# Mutating a nanobody against a DUF732 domain protein

The starting design was a 120-residue nanobody, modelled against a helical surface of a DUF732 domain-containing protein from Synechococcales.

Target: MRSLRLGLAVVLGLATAFSGSSAIAASALLESVKQNPQVAKSLCAEFRKLNSQGVRSSSPQAIAMVARRQGISPSDAEIVITYVVGLHCPDVR

Starting nanobody: QVQLQESGGGSVQAGGSLRLSCVASGSVSSIKVMDWYRQAPGKQRELVAGIPNDRKITYGDFVKGRFTISRDNAKNTVYLQMDSLKPEDTAVYYCAAIVRTSDGNLGQYWGHGTQVTVSS

In silico complex, binder last:
Amino acid sequence: MRSLRLGLAVVLGLATAFSGSSAIAASALLESVKQNPQVAKSLCAEFRKLNSQGVRSSSPQAIAMVARRQGISPSDAEIVITYVVGLHCPDVR
Amino acid sequence: QVQLQESGGGSVQAGGSLRLSCVASGSVSSIKVMDWYRQAPGKQRELVAGIPNDRKITYGDFVKGRFTISRDNAKNTVYLQMDSLKPEDTAVYYCAAIVRTSDGNLGQYWGHGTQVTVSS
């Protein structure tokens, strides 16, 4: 059988528009924390719960858990944790 | 390990301008976030402006386009250009940063603050 390829179709020029989603989510969370102390207090409560379970907020497990729950990268989660702990809950370990 | 040093504060008449600088020094590998906060007597500390590495700039609502934050990564320096100053802008301005240090740890650091006084 002959193959006549009509390739095409759906344009791929929008792949770059998709590339910002996780960065936008991480920026939005950090921005929300900076603008609203209630968001920071909620995160502090989660970190204290981790501490009560023997998990340090700077640990890989804590970073992965926050990244998963917040839908952000591990590197962005580390930044958010460091910011929140340093500014809002220095008692967290 | 890491020190932040503010400069550029001082006294100015209402409507005037000041430019604040904050330099990070010490065991700096990379700076992830640099922010300006302010605190007036009897008030809570509030965000003035923040500039994450490679991310969107954030301003406090009261800024209303009067202040501009910028960053020189080569010098580990953040600037705050403050225009159209008002007496209510009188406060101690603090620099804060999230820094990855040379040993690989991520930490938060604060400067000592610089006084800004705006006279009517």
């Amino acid at each position: 059988m002959r193959s006549l390829r009509l390739g095409l179709a759906v344009v791929l020029g929008l792949a770059t528009a998709f590339s910002g989603s996780s960065a936008i989510a991480a920026s939005a969370l950090l921005e929300s924390v900076k603008q609203n102390p209630q968001v920071a207090k909620s995160l502090c409560a989660e970190f204290r719960k981790l501490n009560s379970q023997g998990v340090r907020s700077s640990s890989p497990q804590a970073i992965a858990m926050v990244a998963r729950r917040q839908g952000i990268s591990p590197s962005d989660a580390e930044i958010v944790i460091t910011y929140v702990v340093g500014l809002h809950c220095p008692d967290v370990r | 390990q890491v020190q932040l040093q503010e400069s550029g504060g001082g006294s100015v008449q209402a409507g005037g301008s000041l430019r604040l600088s904050c330099v990070a020094s010490g065991s700096v590998s990379s700076i992830k976030v640099m922010d300006w906060y302010r605190q007036a007597p009897g008030k809570q500390r509030e965000l003035v402006a923040g500039i994450p590495n490679d991310r969107k700039i954030t301003y406090g609502d009261f800024v209303k386009g009067r202040f501009t934050i910028s960053r020189d990564n080569a010098k580990n320096t953040v600037y705050l250009q403050m225009d159209s100053l008002k007496p209510e802008d009188t406060a101690v301005y603090y620099c804060a940063a999230i820094v990855r240090t040379s040993d690989g740890n991520l930490g938060q650091y604060w400067g000592h603050g610089t006084q800004v006084t705006v006279s009517s």

Residues are numbered sequentially along each chain, with no antibody numbering scheme. Every structure and every verdict on binding here was computed rather than measured.

The nanobody's CDR3 lay along one stretch of target helix, with Ile98, Leu106 and Gln108 covering the target's Glu78, Ile79, Thr82, Tyr83, Gly86 and Leu87. Salt bridges joined binder Arg100 to target Glu78, and binder Asp35 to target Lys34. From the framework, Tyr37 hydrogen-bonded to the target's Tyr83, while Leu47 and Trp110 rested on target Lys34 and Leu87, respectively.

A script chose the mutations, building each candidate on the running best.

## Valine 33 to alanine, leucine 106 to glutamate

The binder's Val33, in CDR1, grazed target Leu30, Lys34 and Ile79, while its Leu106 nestled against target Glu78, Ile79 and Thr82. The variant was predicted to bind far worse, with no reliable placement on the target. Glutamate would put a negative charge beside target Glu78, a plausible cause, though alanine also removed hydrophobic bulk.

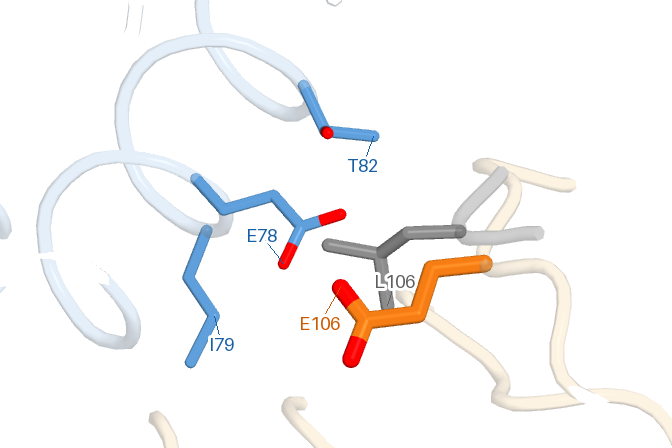
Leucine 106 to glutamate, overlaid on the earlier pose near target Glu78, Ile79 and Thr82, with the old side chain gray, the new one orange and target residues blue. Only one of the repeated predictions is pictured each time, with dashes for its possible hydrogen bonds; the text goes by what most predictions agree on, which may be fewer bonds.

## Tyrosine 59 to leucine, isoleucine 98 to glutamine

In CDR2, Tyr59 brushed the target's Gln35, and in CDR3, Ile98 pressed against target Thr82 and Tyr83. With these mutations, predicted affinity fell steeply, and the complex could not be modelled with confidence. A polar amide may be a poor substitute for isoleucine against an aromatic ring. The starting design remained the running best.

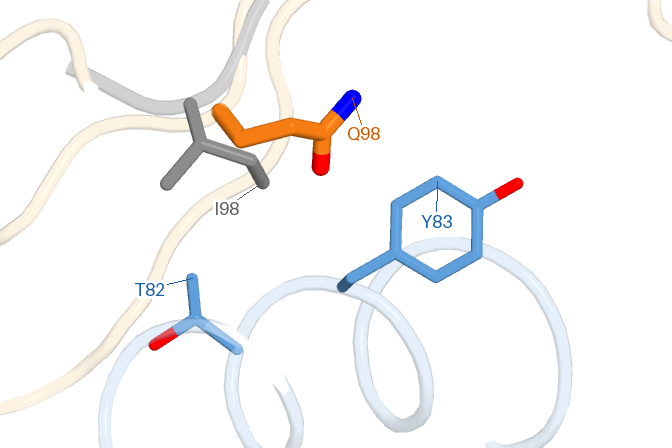
Isoleucine 98 to glutamine, overlaid on the earlier pose beside target Thr82 and Tyr83.

## Valine 33 to isoleucine, arginine 55 to phenylalanine

The binder's Val33 only skimmed the target, and Arg55 in CDR2 had no consistent partner. With both replaced, the nanobody was expected to bind better. Ile33 settled against target Leu30 and Ile79, and Phe55 covered target Ala26, Ser27, Leu30 and Asp76, although binder Thr58 eased away from target Glu31. Both new side chains probably helped bury the greasy patch around Leu30. This became the running best.

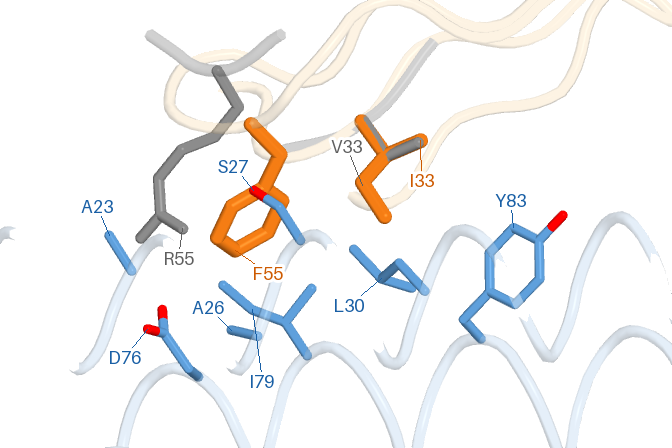
Arginine 55 to phenylalanine and valine 33 to isoleucine, with target residues including Ala26, Leu30, Asp76 and Ile79.

## Leucine 106 to asparagine, glycine 107 to glutamine

The binder's Leu106 covered target Glu78, Ile79 and Thr82, and neighboring Gly107 just reached that threonine. The variant's predicted grip loosened drastically, and no dependable pose emerged. Asparagine is uncharged, so repulsion could not explain this one. Lost hydrophobic cover or crowding at position 107 might.

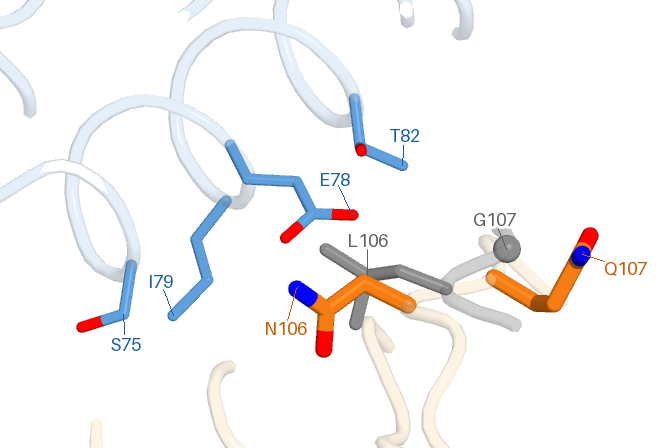
Leucine 106 to asparagine and glycine 107 to glutamine, near target Glu78, Ile79 and Thr82.

## Threonine 58 to serine, threonine 101 to arginine

The binder's Thr58 lightly touched target Glu31 and Gln35, while Thr101 in CDR3 made no lasting contact. My read of the prediction was probably a large loss in affinity, with the binding position left uncertain. The old contacts did not explain it, and neither mutation was kept.

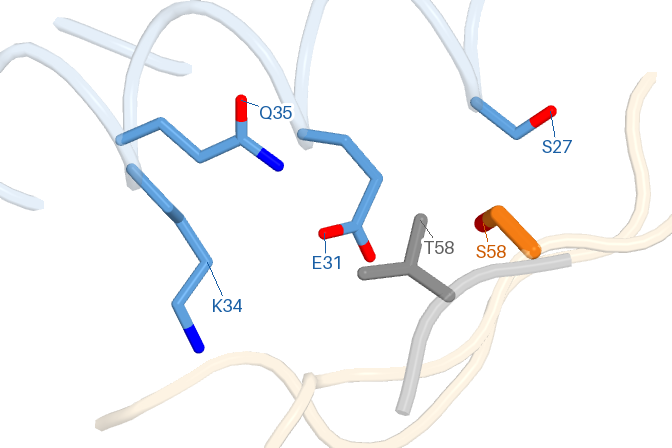
Threonine 58 to serine, near target Ser27, Glu31, Lys34 and Gln35.

## Aspartate 35 to glutamate, phenylalanine 55 to leucine

In the running best, Asp35 formed a salt bridge with target Lys34 and a hydrogen bond with target Tyr83, and Phe55 covered the target's Leu30 patch. The computed outcome for binding was a severe decline, without a trustworthy pose. Both swaps look conservative, but glutamate may overshoot aspartate's partners, and leucine lacks a broad, flat ring.

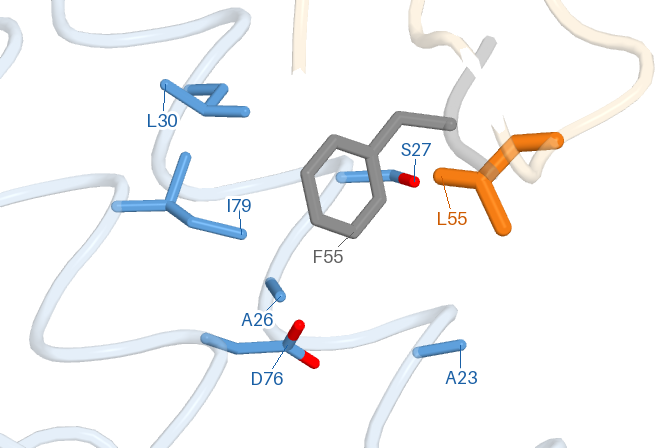
Phenylalanine 55 to leucine, overlaid on the earlier pose near target Ala26, Ser27, Leu30 and Asp76.

## Isoleucine 98 to valine, leucine 106 to phenylalanine

The binder's Ile98 and Leu106 both met target Thr82, the first also touching target Tyr83 and the second target Glu78 and Ile79. This variant was predicted to bind much worse and could not be placed convincingly. Both replacements were hydrophobic, which suggested that size and shape mattered here too.

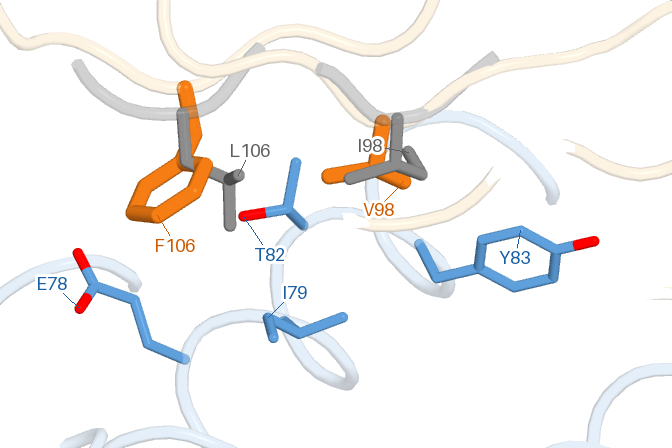
Leucine 106 to phenylalanine and isoleucine 98 to valine, beside target Glu78, Ile79, Thr82 and Tyr83.

## Lysine 56 to valine, isoleucine 98 to serine

Lys56 in CDR2 skirted target Ser27 and Glu31, while Ile98 leaned on target Thr82 and Tyr83. Where these mutations were made, modelled affinity slipped. The nanobody adopted a different pose, with Val56 against target Ser27 and Ser98 out of regular contact. Serine was probably too small and polar to stand in for isoleucine, and the candidate was dropped.

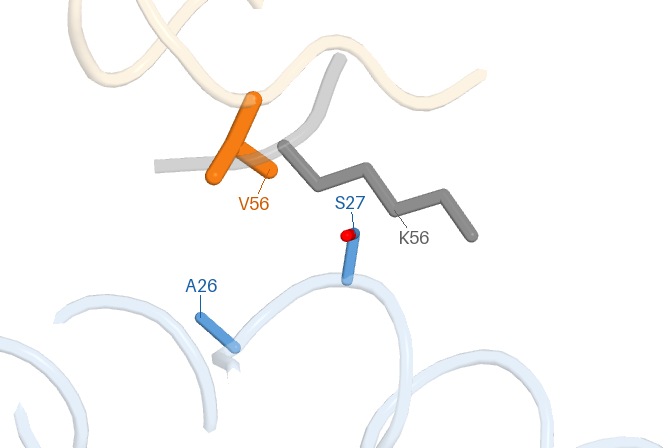
Lysine 56 to valine near target Ala26 and Ser27, with the old binder overlaid on the new pose.

## Threonine 58 to serine, glutamine 108 to leucine

The binder's Thr58 had only glancing contacts, and Gln108 lay over target Gly86 while hydrogen-bonding to the backbone of target Leu87. Given these mutations, the nanobody was expected to bind better, and it became the running best.

Ser58 hydrogen-bonded to target Lys34, and Leu108 traded the backbone bond for nonpolar contact with target Gly86 and Leu87. Elsewhere, binder Ile33 reached target Tyr83, Phe55 reached target Ile79, and the binder's Lys56 backbone bonded to target Ser27. Leucine plausibly suited the surface left open by the target's glycine. Since serine 58 was tolerated here, arginine 101 looked the likelier cause of the earlier loss.

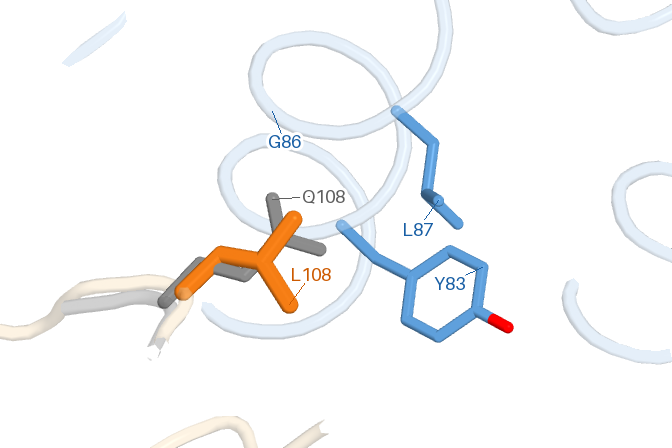
Glutamine 108 to leucine, beside target Tyr83, Gly86 and Leu87.

## Glycine 50 to asparagine, serine 58 to glutamine

Both CDR2 residues faced target Lys34, Gly50 faintly and Ser58 through its hydrogen bond. The variant's computed grip loosened. Asn50 added no firm contact, and Gln58 gave up the bond, merely brushing target Ser27 and Glu31. Binder Ile33, Tyr37 and Tyr59 also lost contacts with target Leu30, Leu87 and Gln35, respectively. The extra bulk may have nudged the nanobody out of its fit.

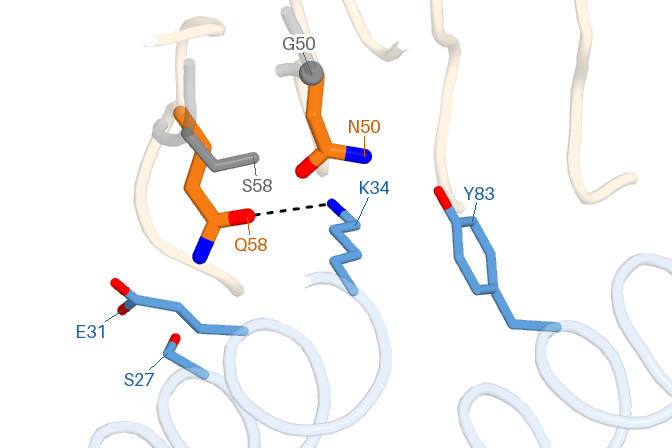
Serine 58 to glutamine and glycine 50 to asparagine, near target Ser27, Glu31, Lys34 and Tyr83.

## Lysine 56 to proline, leucine 108 to phenylalanine

The binder's Lys56 bonded through its backbone to target Ser27, and Leu108 rested on target Gly86 and Leu87. I read this prediction as a probable gain in affinity, and both mutations were carried forward.

Phe108 extended the contact to target Tyr83, against which binder Tyr37 now also settled. Pro56 lost the backbone bond, Phe55 let go of target Ile79, and Ser58 switched its hydrogen bond to target Glu31. The ring's wider coverage was a likely benefit, though proline may also have helped by stiffening CDR2.

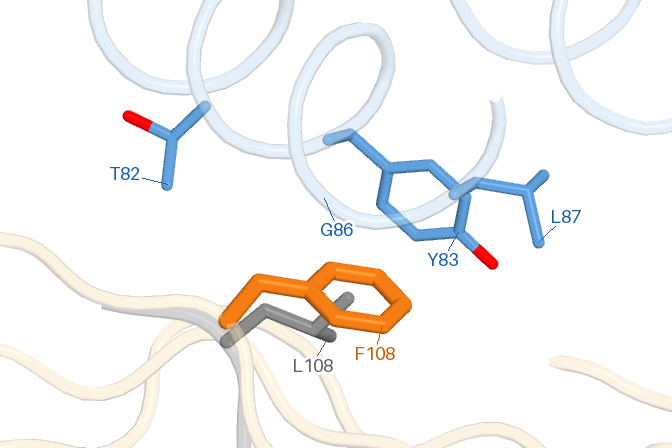
Leucine 108 to phenylalanine, with target Thr82, Tyr83, Gly86 and Leu87.

## Serine 58 to valine, phenylalanine 108 to glutamine

The binder's Ser58 bonded to target Glu31, and Phe108 spanned target Tyr83, Gly86 and Leu87. The predicted result for binding was a steep decline. The pose changed, putting Val58 against target Tyr83 and leaving Gln108 without a regular partner. Losing a hydrogen bond and an aromatic contact together probably unseated the nanobody.

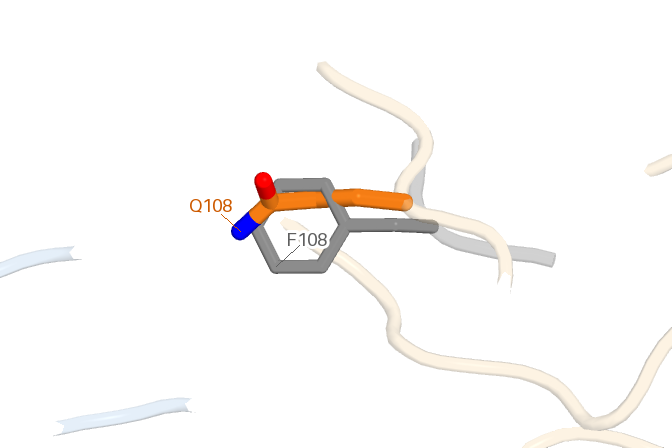
Phenylalanine 108 to glutamine, with the old binder overlaid on the new pose and no target residue near enough to draw.

## Phenylalanine 55 to tyrosine, arginine 100 to lysine

The binder's Phe55 covered target Ala26, Ser27, Leu30 and Asp76, and Arg100 paired with target Glu78. The variant was predicted to bind worse. Tyr55 gained a hydrogen bond to Asp76 but left Ala26, and Lys100 did not hold the salt bridge. Binder Lys32 and Tyr37 also lost packing against target Ile79 and Tyr83. Lysine kept the charge but perhaps lacked arginine's reach and forked tip.

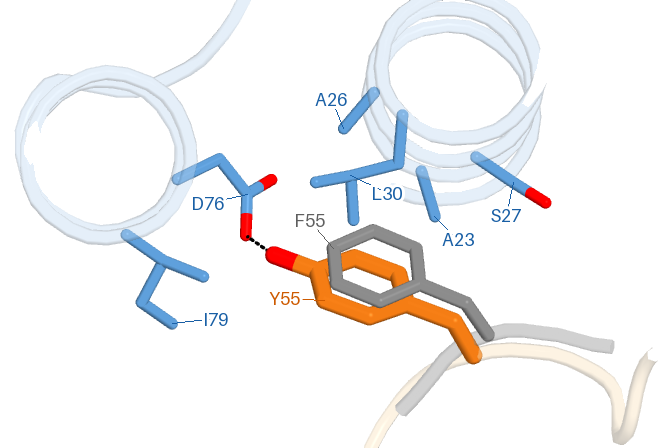
Phenylalanine 55 to tyrosine, near target Ala26, Ser27, Leu30 and Asp76.

## Arginine 100 to lysine, phenylalanine 108 to leucine

In the running best, Arg100 still bridged to target Glu78, and Phe108 reached target Tyr83, Gly86 and Leu87. With these mutations, computed affinity dropped sharply. Lys100 again found no stable partner, Leu108 fell short of Tyr83, and binder Tyr37 lost its packing there. Leucine had served in an earlier running best, so the broken salt bridge probably shared the blame.

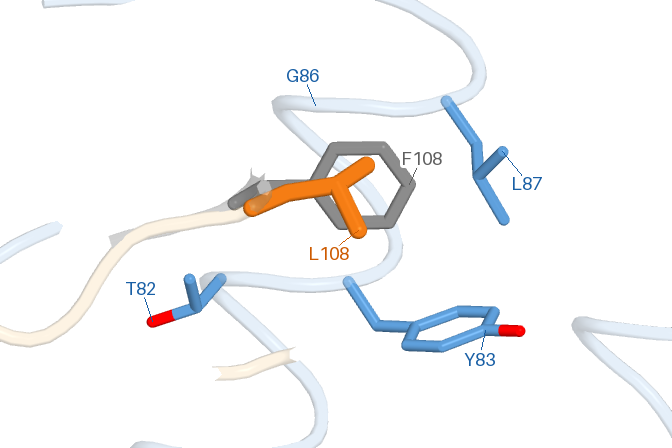
Phenylalanine 108 to leucine, with target Thr82, Tyr83, Gly86 and Leu87.

## Aspartate 35 to serine, serine 58 to aspartate

The binder's Asp35 engaged target Lys34 and Tyr83, while Ser58 bonded to target Glu31. With the two swapped, the nanobody was expected to bind far worse. Asp58 picked up a salt bridge to Lys34 but sat near the like-charged Glu31, and Ser35 lost its hold. Binder Tyr37 came away from target Tyr83, and Ile33 from target Leu30. Pairing with the lysine apparently could not offset the repulsion and the disruption around Tyr83.

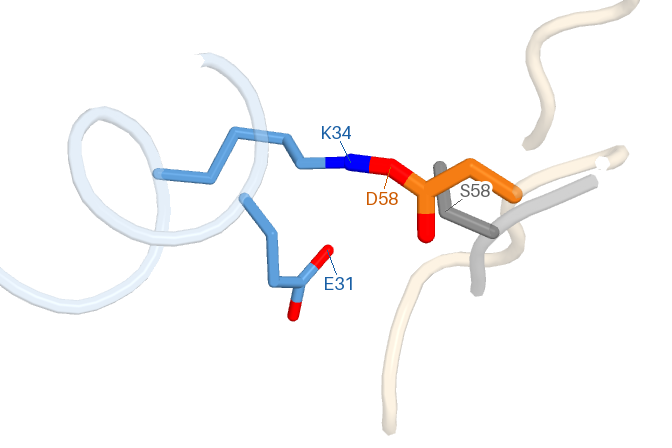
Serine 58 to aspartate, beside target Glu31 and Lys34.

## Glycine 107 to serine, phenylalanine 108 to tryptophan

The binder's Gly107 grazed target Thr82, and Phe108 lay across target Tyr83, Gly86 and Leu87. The variant's modelled grip weakened. Ser107 added little, but Trp108 kept the ring's contacts and hydrogen-bonded to the backbone of target Thr82 and Tyr83. Although binder Ser58 regained its bond to target Lys34, Asp35 lost its salt bridge there and Ile33 left target Leu30. The added bulk may have bought local contacts at the expense of the overall fit.

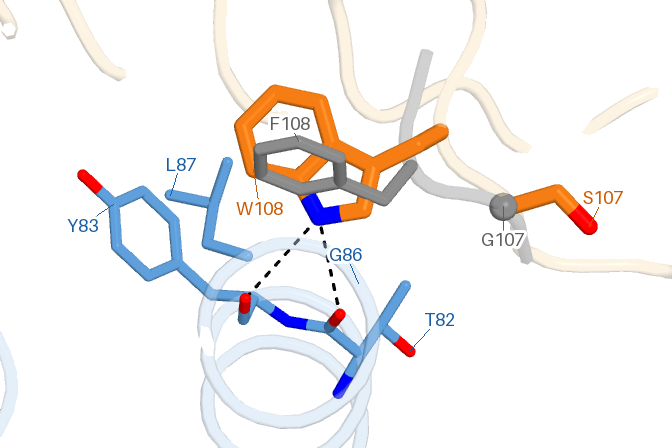
Phenylalanine 108 to tryptophan and glycine 107 to serine, beside target Thr82, Tyr83, Gly86 and Leu87.

## Glycine 50 to proline, leucine 106 to phenylalanine

The binder's Gly50 sat at the fringe of target Lys34, and Leu106 fitted against target Glu78, Ile79 and Thr82. My reading was a probable large loss in predicted affinity, with no credible pose to inspect. Proline could have distorted the strand leading into CDR2, and phenylalanine may have been too bulky for leucine's place.

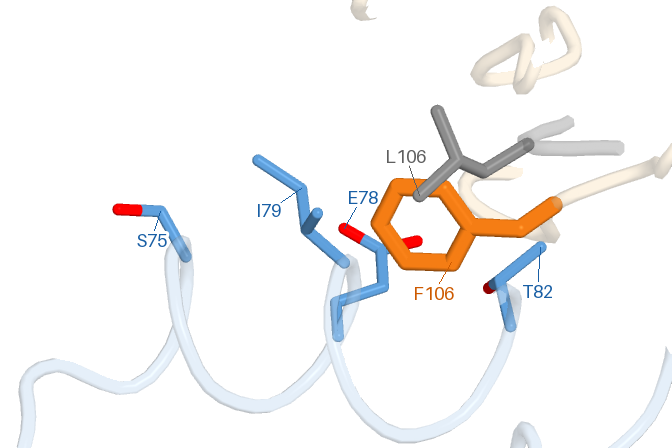
Leucine 106 to phenylalanine, overlaid on the earlier pose near target Glu78, Ile79 and Thr82.

## Leucine 106 to histidine, phenylalanine 108 to glutamine

Together, the binder's Leu106 and Phe108 covered much of the target helix from Glu78 to Leu87. The computed outcome was a major decline in binding, and the nanobody's position was left unresolved. Making both side chains more polar likely stripped CDR3 of much of its hydrophobic hold.

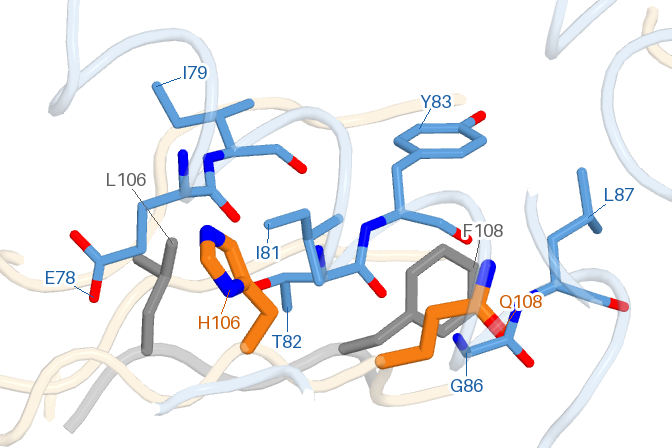
Leucine 106 to histidine and phenylalanine 108 to glutamine, overlaid on the earlier pose along the target helix from Glu78 to Leu87.

## The final design and what this target wants

The overall best came from lysine 56 to proline with leucine 108 to phenylalanine. It differed from the start at Ile33, Phe55, Pro56, Ser58 and Phe108, and was predicted to bind far better, with a confidently modelled interface.

Final nanobody: QVQLQESGGGSVQAGGSLRLSCVASGSVSSIKIMDWYRQAPGKQRELVAGIPNDFPISYGDFVKGRFTISRDNAKNTVYLQMDSLKPEDTAVYYCAAIVRTSDGNLGFYWGHGTQVTVSS

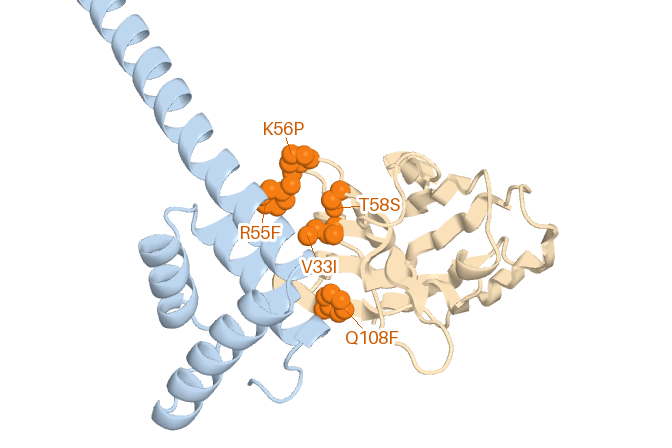
The final complex, with the target pale blue, the binder pale orange and side chains that differ from the start as orange spheres.

Mutations always came in pairs, so preferences at single positions are inferences. The predictions favored well-fitted hydrophobic side chains on the binder: Ile33 and Phe55 around target Leu30, Ile98 and Leu106 around target Thr82, and Phe108 across target Tyr83, Gly86 and Leu87. Every candidate that replaced Ile98 or Leu106 fared worse, even with another hydrophobic residue.

Among the binder's polar residues, the predictions favored Asp35 for target Lys34 and Tyr83, Tyr37 for that same tyrosine, Arg100 for target Glu78, and a small, neutral serine at 58. They argued against acids beside the target's Glu31 or Glu78, larger residues at the binder's Gly50 and Gly107, and assuming that a side chain with the same charge will make the same salt bridge.